# Nanobody substitutions against a Flavobacterium TetR-family regulator

The target was a probable TetR-family transcriptional regulator from Flavobacterium.

Target sequence: MKTKVSSRQQEIIEISGKILLEKGIKGLTTKALAAEMNFSESAIYRHFPSKEAILELLLNELYFSMSERLHALVNQDLHAKTNLELLFDSQFTFFSKNPHFVIAILSEGLIDESPSIQTIMLQLIQMKTGIIRQIIERGKAKNEINITIETDALIHIVISTFRMQMFKWKLAHFEFNNVEEGNKIMKTVLQLIEIKK

Starting nanobody sequence: QWQLVESGGGLVQAGGSLRLSCTASGFTFSIPQMGWYRQTAGNEREWVAFITSSGLAFYADSVKGRFTISRDNAKNTVYLQMNSLKPEDTAVYYCAAVALDRSSPFSVKTYWGQGTPVTVSS

Co-folded model of the target and the binder:
């Protein structure tokens, strides 16, 4: 599934990312966006009447780009462990280039208050879960992953490992090499679930 | 009980236009996203477009520039204006509403209409 944002929408995504990195989720406002773009508040308000609308644009762009990128990584010819390693390497690499999305995803306050943001966040989780499930079930069918470990538990473990790593990276102000450190911990986790031959 | 009722499908010549509509009724909760999917025989449903409650619209590459989605929140109605229609646009078009699953926390659910057929003849 693909989408293309307008060049105006792309500009808003980029400037919103700058605001998130500099001022956090609380700083992301229509007023701040207008100031950064040298527009009046009323000009921005016409398209983005709230922080919720700005976040809707950011999170839907994330969903479409991530969905396309991750579905293209599914490869039935790879060992399931290798396929998952490539998927998480792609995730760590993407977020290392786009840390503002980590701030948006981990901003719990607005998630609790907005059915629209909650819906987008759950769609992201379900999309990732579905792709990981496909790889794990294929790996079990090929005797590459221990069939005695429940699939939902494996999914929970790898997603929680990824999320905890992103959280630590954010708390460290994105100042360590999360691609190296994230791949290191994920490789360890995936070794634990692999069938030994 | 909830309903999604589509209308506006039919037969049209290539290059022509149709306007689909879908009204949501009987929902006791907000619907953050409404949109359209389409399906040809023997294939999976293909996403076409959706629109959020704030009016942000998103399109599949195959229809961008030709289709326009819009929404009237007061009427819980979504519209798809389909211009410059091509024979490959022939499909059954399904209205979709996406919201939090009230019966299963921590998930979203897609609510589907019955579909309205669109045929584009060459």
């Amino acid at each position: 599934m693909k989408t293309k944002v307008s060049s105006r929408q792309q500009e808003i995504i980029e400037i919103s990312g700058k605001i998130l990195l500099e001022k956090g989720i609380k700083g992301l406002t229509t007023k701040a966006l207008a100031a950064e773009m040298n527009f009046s508040e009323s000009a921005i308000y016409r398209h983005f009447p709230s922080k919720e609308a700005i976040l809707e644009l950011l999170l839907n762009e994330l969903y479409f780009s991530m969905s396309e990128r991750l579905h293209a990584l599914v490869n039935q010819d790879l060992h399931a462990k290798t396929n998952l390693e490539l998927l998480f390497d792609s995730q760590f690499t993407f977020f290392s280039k786009n840390p503002h999305f980590v701030i948006a995803i981990l901003s719990e306050g607005l998630i609790d208050e907005s059915p629209s943001i909650q819906t987008i966040m759950l769609q992201l989780i379900q999309m990732k879960t579905g792709i990981i499930r496909q790889i794990i079930e294929r790996g079990k069918a090929k005797n590459e992953i221990n069939i005695t470990i429940e699939t939902d538990a494996l999914i929970h473990i790898v997603i929680s490992t990824f999320r905890m790593q992103m959280f630590k990276w954010k708390l460290a102000h994105f100042e360590f090499n999360n691609v190296e450190e994230g791949n290191k911990i994920m490789k360890t986790v995936l070794q634990l679930i692999e069938i030994k031959k | 009980q909830w309903q999604l009722v589509e209308s506006g499908g039919g037969l049209v010549q290539a290059g022509g236009s149709l306007r689909l509509s879908c009204t949501a009724s009987g929902f006791t909760f907000s619907i953050p996203q409404m949109g359209w999917y389409r399906q040809t025989a023997g294939n999976e449903r293909e996403w076409v477009a959706f629109i959020t409650s704030s009016g942000l619209a998103f399109y599949a590459d195959s229809v961008k520039g030709r289709f326009t989605i819009s929404r009237d929140n007061a009427k819980n109605t979504v519209y798809l204006q389909m211009n410059s229609l091509k024979p490959e646009d022939t499909a059954v078009y399904y209205c979709a509403a996406v919201a939090l699953d009230r019966s299963s926390p921590f998930s979203v659910k897609t609510y589907w209409g019955q579909g309205t057929p669109v045929t584009v003849s060459s």

All structures and binding outcomes described here were computed predictions, not measurements.

## Step 1: Q33R and L100I

Q33R in CDR1 and L100I in CDR3 (numbered sequentially along the chain) together raised computed binding. The binder's Gln33 had hydrogen-bonded to target Gln123; the longer Arg33 kept that bond and also bonded to target Asn60. Ile100 retained leucine's contact with target Gln118 and added a nonpolar one with Leu122. Either could have supplied the gain, and both were carried forward.

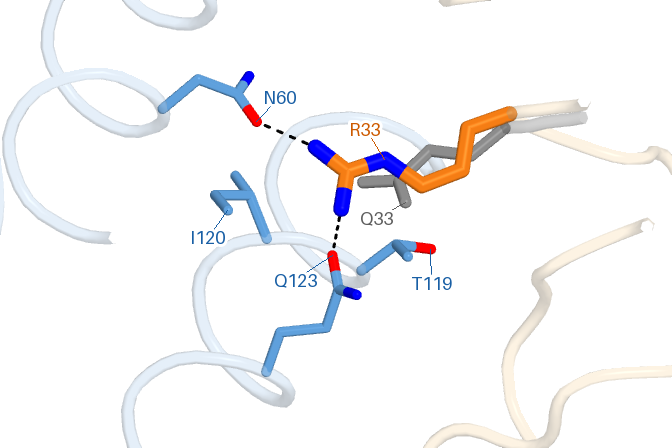
Q33R near target Asn60, Thr119, Ile120 and Gln123, with the old side chain in gray, the new one in orange and target residues in blue. In every panel, a dashed line is a polar contact in that particular model; a bond that most other predictions lack is treated as absent in the text.

## Step 2: T52Y and I100L

T52Y in CDR2, with the reversion I100L, was predicted to destabilize the complex relative to the best design so far. Tyr52 traded threonine's hydrogen bond to target Glu56 for one to Asn60, and reached Ser116 and Ile120. Meanwhile the binder's Arg33 lost its own bond to that asparagine, suggesting competition for one partner. Leu100 touched the same residues as isoleucine. Neither substitution was kept.

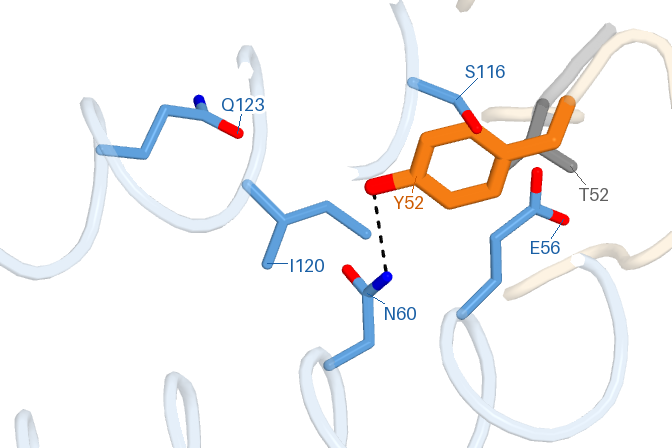
T52Y beside target Glu56, Asn60, Ser116 and Ile120.

## Step 3: L56W and S107Q

With L56W in CDR2 and S107Q in CDR3, computed binding stayed about level. Trp56 preserved leucine's contacts with target Phe48, Glu56 and Leu57, adding contact with Gln9 and a hydrogen bond to the Ala53 backbone. Gln107, like serine, only grazed the target. The added contacts brought no clear benefit, and the pair was dropped.

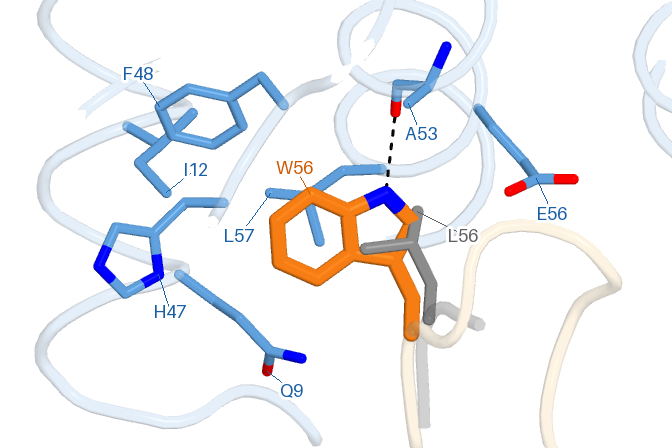
L56W among target Gln9, Phe48, Ala53, Glu56 and Leu57.

## Step 4: S107P

S107P made the nanobody far less likely to bind, by the model, and was discarded. Serine and proline both lay at the fringe of target Leu122 and Gln126, so the contacts did not explain the drop. Proline restricts the backbone and removes its amide hydrogen, which may have disfavored the shape CDR3 needed.

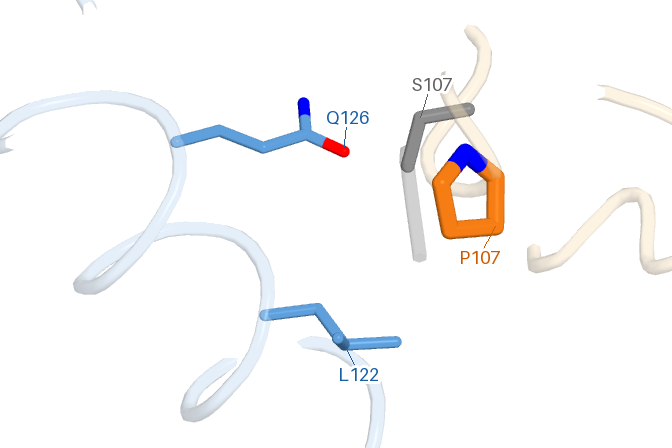
S107P next to target Leu122 and Gln126.

## Step 5: T52W and S107W

The pair T52W and S107W was predicted to stabilize the complex. Whereas Thr52 had engaged only target Glu56, Trp52 hydrogen-bonded to Asn60 and lay against Ser116, Thr119 and Ile120. Its broad indole ring, which carries a hydrogen-bond donor, thus bridged two helical stretches of the target.

In CDR3, Trp107 settled against target Leu122, which serine had scarcely reached, and the binder's Phe106 gained contact with target Gln126 and Thr129. The binder's Arg33 and Phe50 both lost their hold on target Asn60. Both tryptophans joined the best design so far, though this step could not separate their effects.

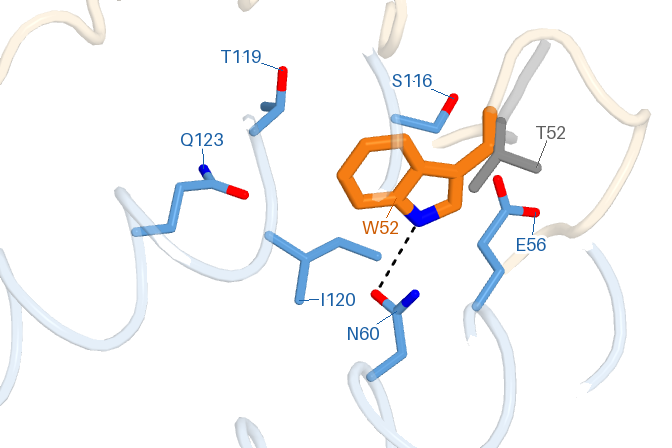
T52W with target Asn60, Ser116, Thr119 and Ile120.

## Step 6: P32K and R33Y

Computed binding fell sharply with the CDR1 substitutions P32K and R33Y. Pro32 had rested against target Pro115, Ser116 and Thr119, while Arg33 had only brushed Gln123. The variant could not be placed reliably, leaving its contacts unknown. A flexible, charged lysine may have been a poor replacement for the compact proline ring, but the tyrosine could also have contributed. Both were set aside.

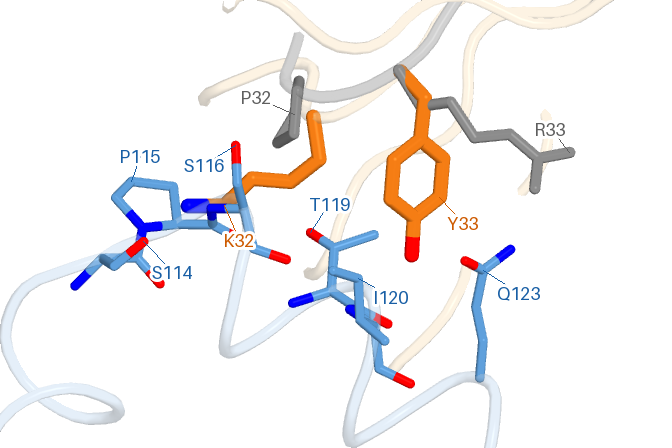
P32K and R33Y overlaid on the earlier design's pose, near target Pro115, Ser116, Thr119 and Gln123.

## Step 7: F50Q and W52L

F50Q and W52L, both in CDR2, were predicted to destabilize the complex severely and were not retained. Gln50 largely gave up phenylalanine's aromatic contact with target Phe64. Leu52 met only target Glu56, losing the bond to Asn60 and the reach to Ser116, Thr119 and Ile120. A salt bridge between binder Asp61 and target Lys4 also disappeared. Removing both aromatic side chains probably left the interface less well filled.

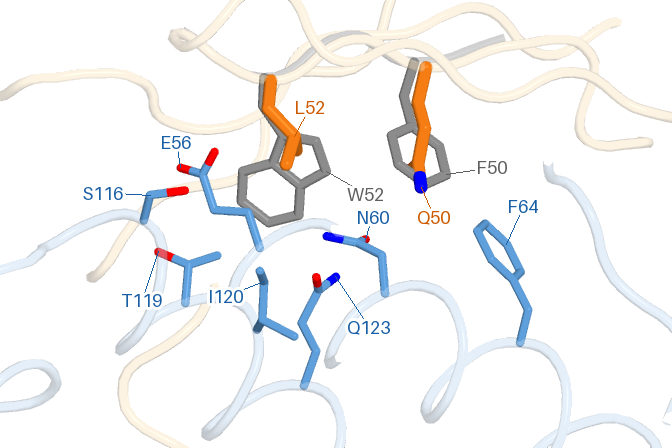
F50Q and W52L facing target Glu56, Asn60, Phe64 and Ile120.

## Step 8: W52Y and V108L

Combining W52Y with V108L in CDR3 sent computed binding far down. Tyr52 kept the hydrogen bond to target Asn60 but lacked tryptophan's contact with Thr119, which the binder's Pro32 also lost. Leu108 extended valine's contact with target Leu122 to Thr119 and Gln123. The smaller ring, crowding by leucine, or both may have been responsible. The best design so far stood.

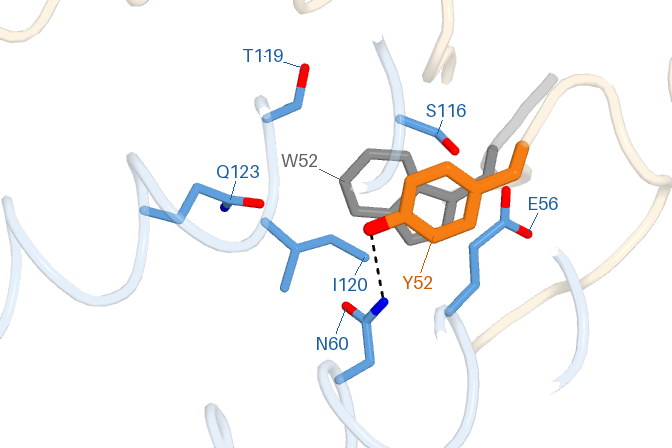
W52Y alongside target Glu56, Asn60, Ser116, Thr119 and Ile120.

## Step 9: R33Q

The reversion R33Q made the nanobody more likely to bind, by the model. Both side chains only skimmed target Gln123, so the contacts offered no explanation. Arginine had lost its bond to target Asn60 when the tryptophans arrived, and its length and charge may then have been a cost with little return. Gln33 was carried forward with Trp52, Ile100 and Trp107.

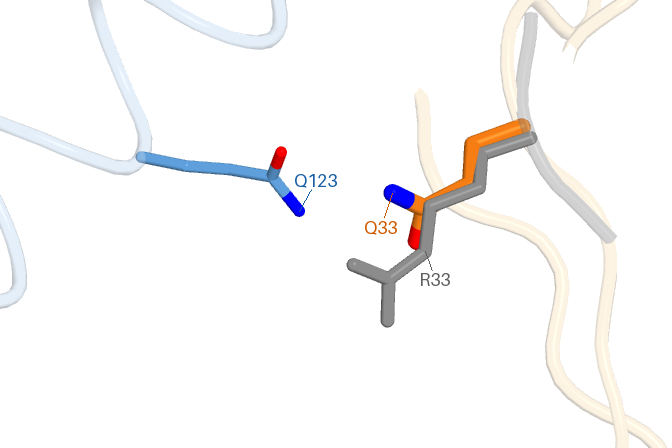
R33Q beside target Gln123.

## Step 10: I100D and F106L

In CDR3, I100D and F106L lowered computed binding steeply. Asp100 exchanged isoleucine's contact with target Gln118 for a hydrogen bond to Thr119 and contact with Leu122. Leu106 also met target Leu122, leaving phenylalanine's place against Gln126 and Thr129, while the binder's Trp107 shifted from target Leu122 to Gln126. A charge beside a nonpolar residue and the loss of an aromatic ring were both plausible costs. The pair was rejected.

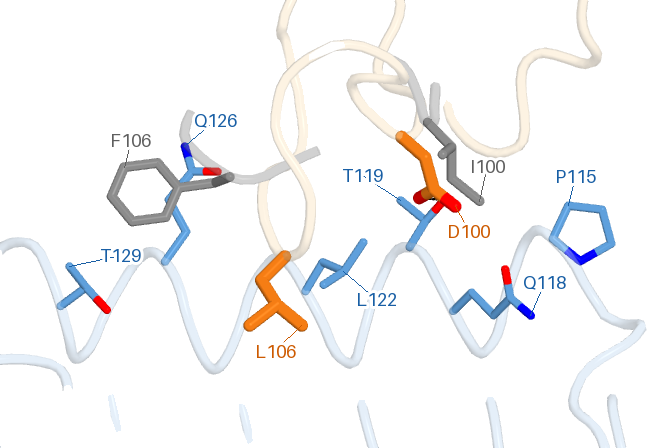
I100D and F106L along target Gln118, Thr119, Leu122, Gln126 and Thr129.

## Step 11: W52T

On its own, the reversion W52T was predicted to destabilize the complex greatly. Thr52 recovered its hydrogen bond to target Glu56 but lost tryptophan's contacts with Asn60, Ser116, Thr119 and Ile120. Contacts regained elsewhere, including a bond from binder Gln33 to target Gln123, did not compensate. This single substitution isolated the value of Trp52, which probably came from spanning both helical stretches. The tryptophan stayed.

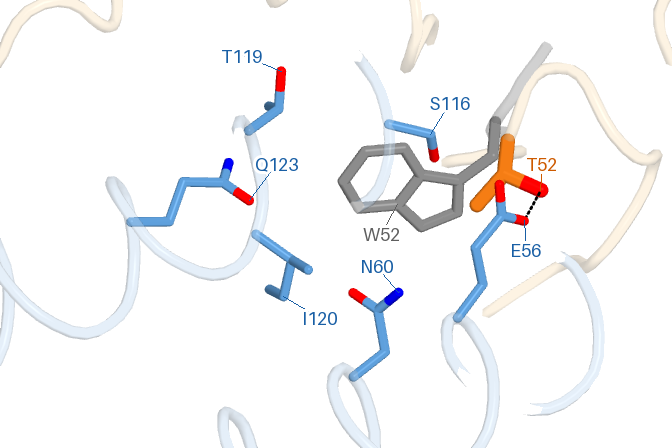
W52T amid target Glu56, Asn60, Ser116, Thr119 and Ile120.

## Step 12: S54H and I100Y

A variant with S54H in CDR2 and I100Y in CDR3 was less likely to bind, by the model. Serine's small hydroxyl had hydrogen-bonded to target Glu56, whereas His54 hardly met that carboxylate. Tyr100 kept contact with target Gln118 and added Leu122. The lost bond may have outweighed the extra packing, or tyrosine may itself have fitted poorly. Neither was adopted.

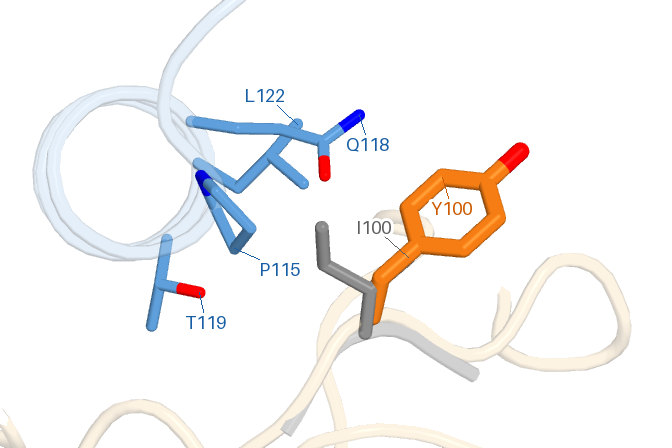
I100Y near target Pro115, Gln118, Thr119 and Leu122.

## Step 13: P32L

P32L caused a large fall in computed binding and was not kept. Proline had fitted against target Pro115, Ser116 and Thr119, but the leucine variant yielded no dependable arrangement of the complex. Since leucine is also nonpolar, the position appeared to need proline's compact shape or backbone constraint more than hydrophobicity alone. That reading also fitted step 6.

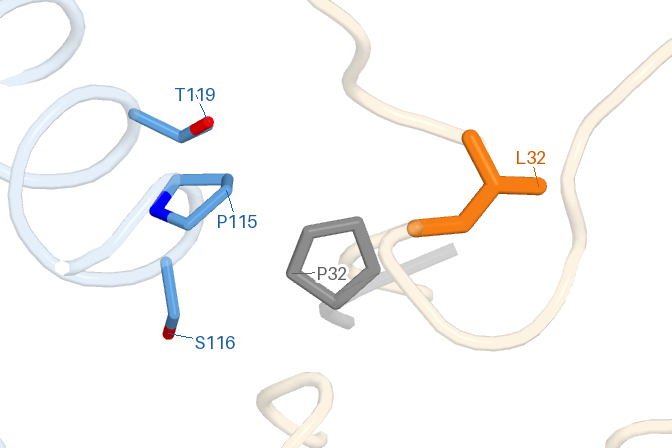
P32L with target Pro115, Ser116 and Thr119.

## Step 14: V98N and F106H

The CDR3 substitutions V98N and F106H left computed binding essentially unchanged. Asn98, like valine, remained marginal to the interface. His106 lost phenylalanine's close fit against target Gln126 and Thr129, but the binder's Gln33, Ile100 and Val108 gained contacts with target Gln123, Leu122 and Thr119, respectively. These shifts may have cancelled out, and the best design so far was retained.

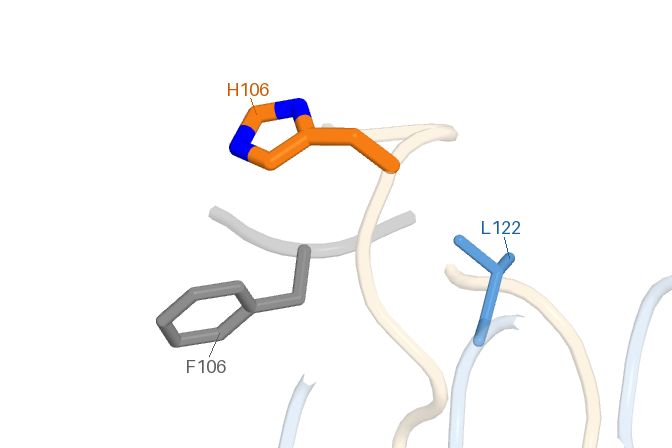
F106H near target Leu122, with the old binder superimposed on the new pose.

## Step 15: W52Y and I100F

With W52Y and I100F, the nanobody was much less likely to bind, by the model. Tyr52 still hydrogen-bonded to target Asn60 but no longer covered Ser116 or Thr119. Phe100 added contact with target Leu122, while the binder's Phe58 lost target Phe64. As in step 8, tyrosine seemed to supply tryptophan's hydrogen bond without its full surface, though it was never tested alone. Both substitutions were dropped.

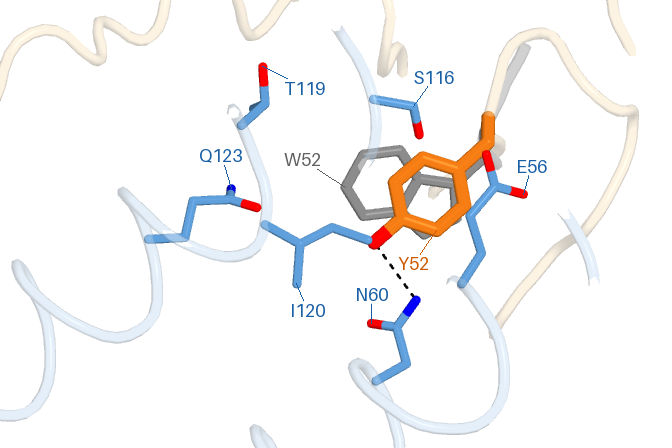
W52Y shown with target Asn60, Ser116, Thr119 and Ile120.

## Step 16: P32Y and W52Q

P32Y together with W52Q was predicted to destabilize the complex strongly, and the variant's placement was too uncertain to assign contacts. The binder's Pro32 and Trp52 had both leaned on target Ser116 and Thr119, so the pair probably disturbed that patch from two sides. Replacing either residue alone had already been costly. Neither substitution went forward.

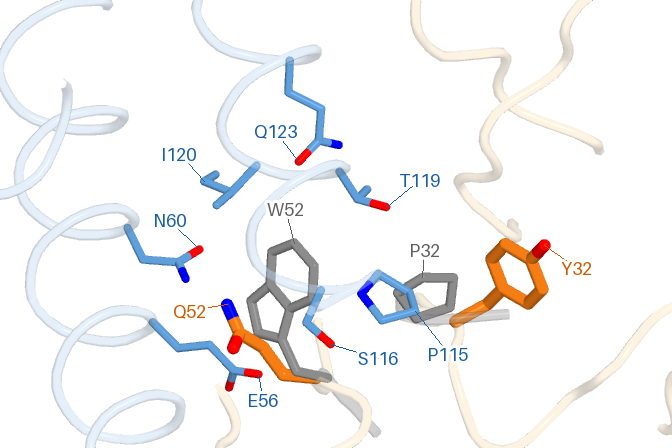
P32Y and W52Q mapped onto the earlier design's pose, near target Asn60, Pro115, Ser116 and Thr119.

## Step 17: S30D

S30D in CDR1 made no appreciable difference to computed binding and was not adopted. Serine and aspartate alike made only glancing contact with target Pro115. At this edge of the interface, the new charge apparently had little to gain or disturb.

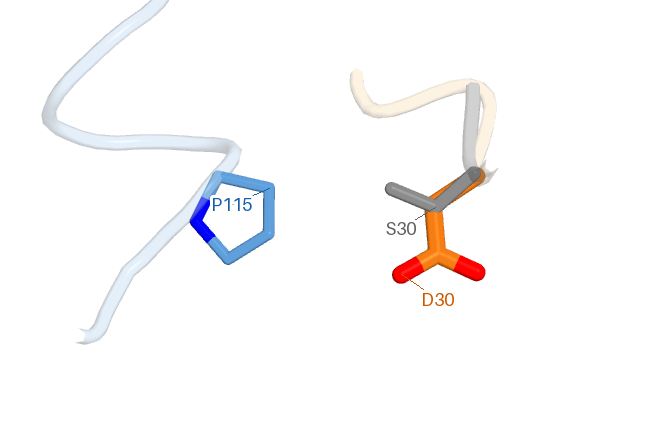
S30D next to target Pro115.

## Step 18: W52N and I100L

Computed binding went far down with W52N and I100L, and no trustworthy pose emerged. Asparagine can form hydrogen bonds but was probably too small to reproduce tryptophan's span from target Glu56 and Asn60 to Thr119 and Ile120. Any effect of replacing Ile100, which had touched target Gln118, could not be separated. Both were discarded.

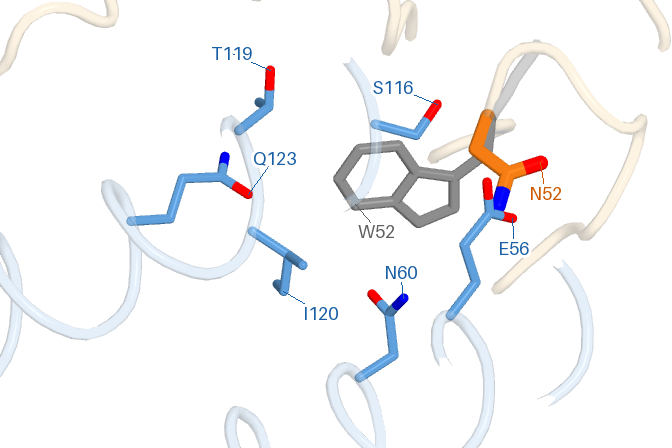
W52N overlaid on the earlier design's pose, among target Glu56, Asn60, Thr119 and Ile120.

## The final design

The best design overall came from step 9. It differed from the start by T52W, L100I and S107W, had a confidently predicted interface, and was far more likely to bind, by the model.

Final sequence: QWQLVESGGGLVQAGGSLRLSCTASGFTFSIPQMGWYRQTAGNEREWVAFIWSSGLAFYADSVKGRFTISRDNAKNTVYLQMNSLKPEDTAVYYCAAVAIDRSSPFWVKTYWGQGTPVTVSS

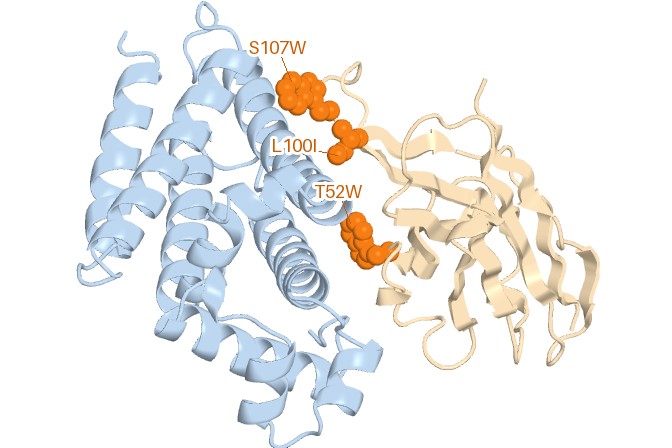
The whole final complex, with the target in pale blue, the binder in pale orange and side chains that differ from the start as orange spheres.

## What this target wants from a binder

The predictions most clearly favored tryptophan at binder position 52, hydrogen-bonding to target Asn60 while covering Glu56, Ser116, Thr119 and Ile120, and proline at position 32, against target Pro115, Ser116 and Thr119. With Trp52 present, glutamine was preferred to arginine at binder position 33.

Around this center, the binder's aromatic Trp47, Phe50 and Phe58 gathered on target Phe64, Ser54 offered a hydroxyl to target Glu56, and Asp61 paired with target Lys4. In CDR3, the hydrophobic Ile100, Phe106, Trp107 and Val108 followed the target helix along Gln118, Leu122, Gln126 and Thr129. Support for these choices was weaker, resting on modelled contacts or paired substitutions.

The predictions argued against replacing Pro32, shrinking Trp52 or putting proline at binder position 107. Less certainly, they disfavored glutamine at 50, histidine at 54, and aspartate or an aromatic ring at 100. Extra bulk at 56 and a negative charge at 30 brought no evident gain, and added contacts alone did not ensure better computed binding.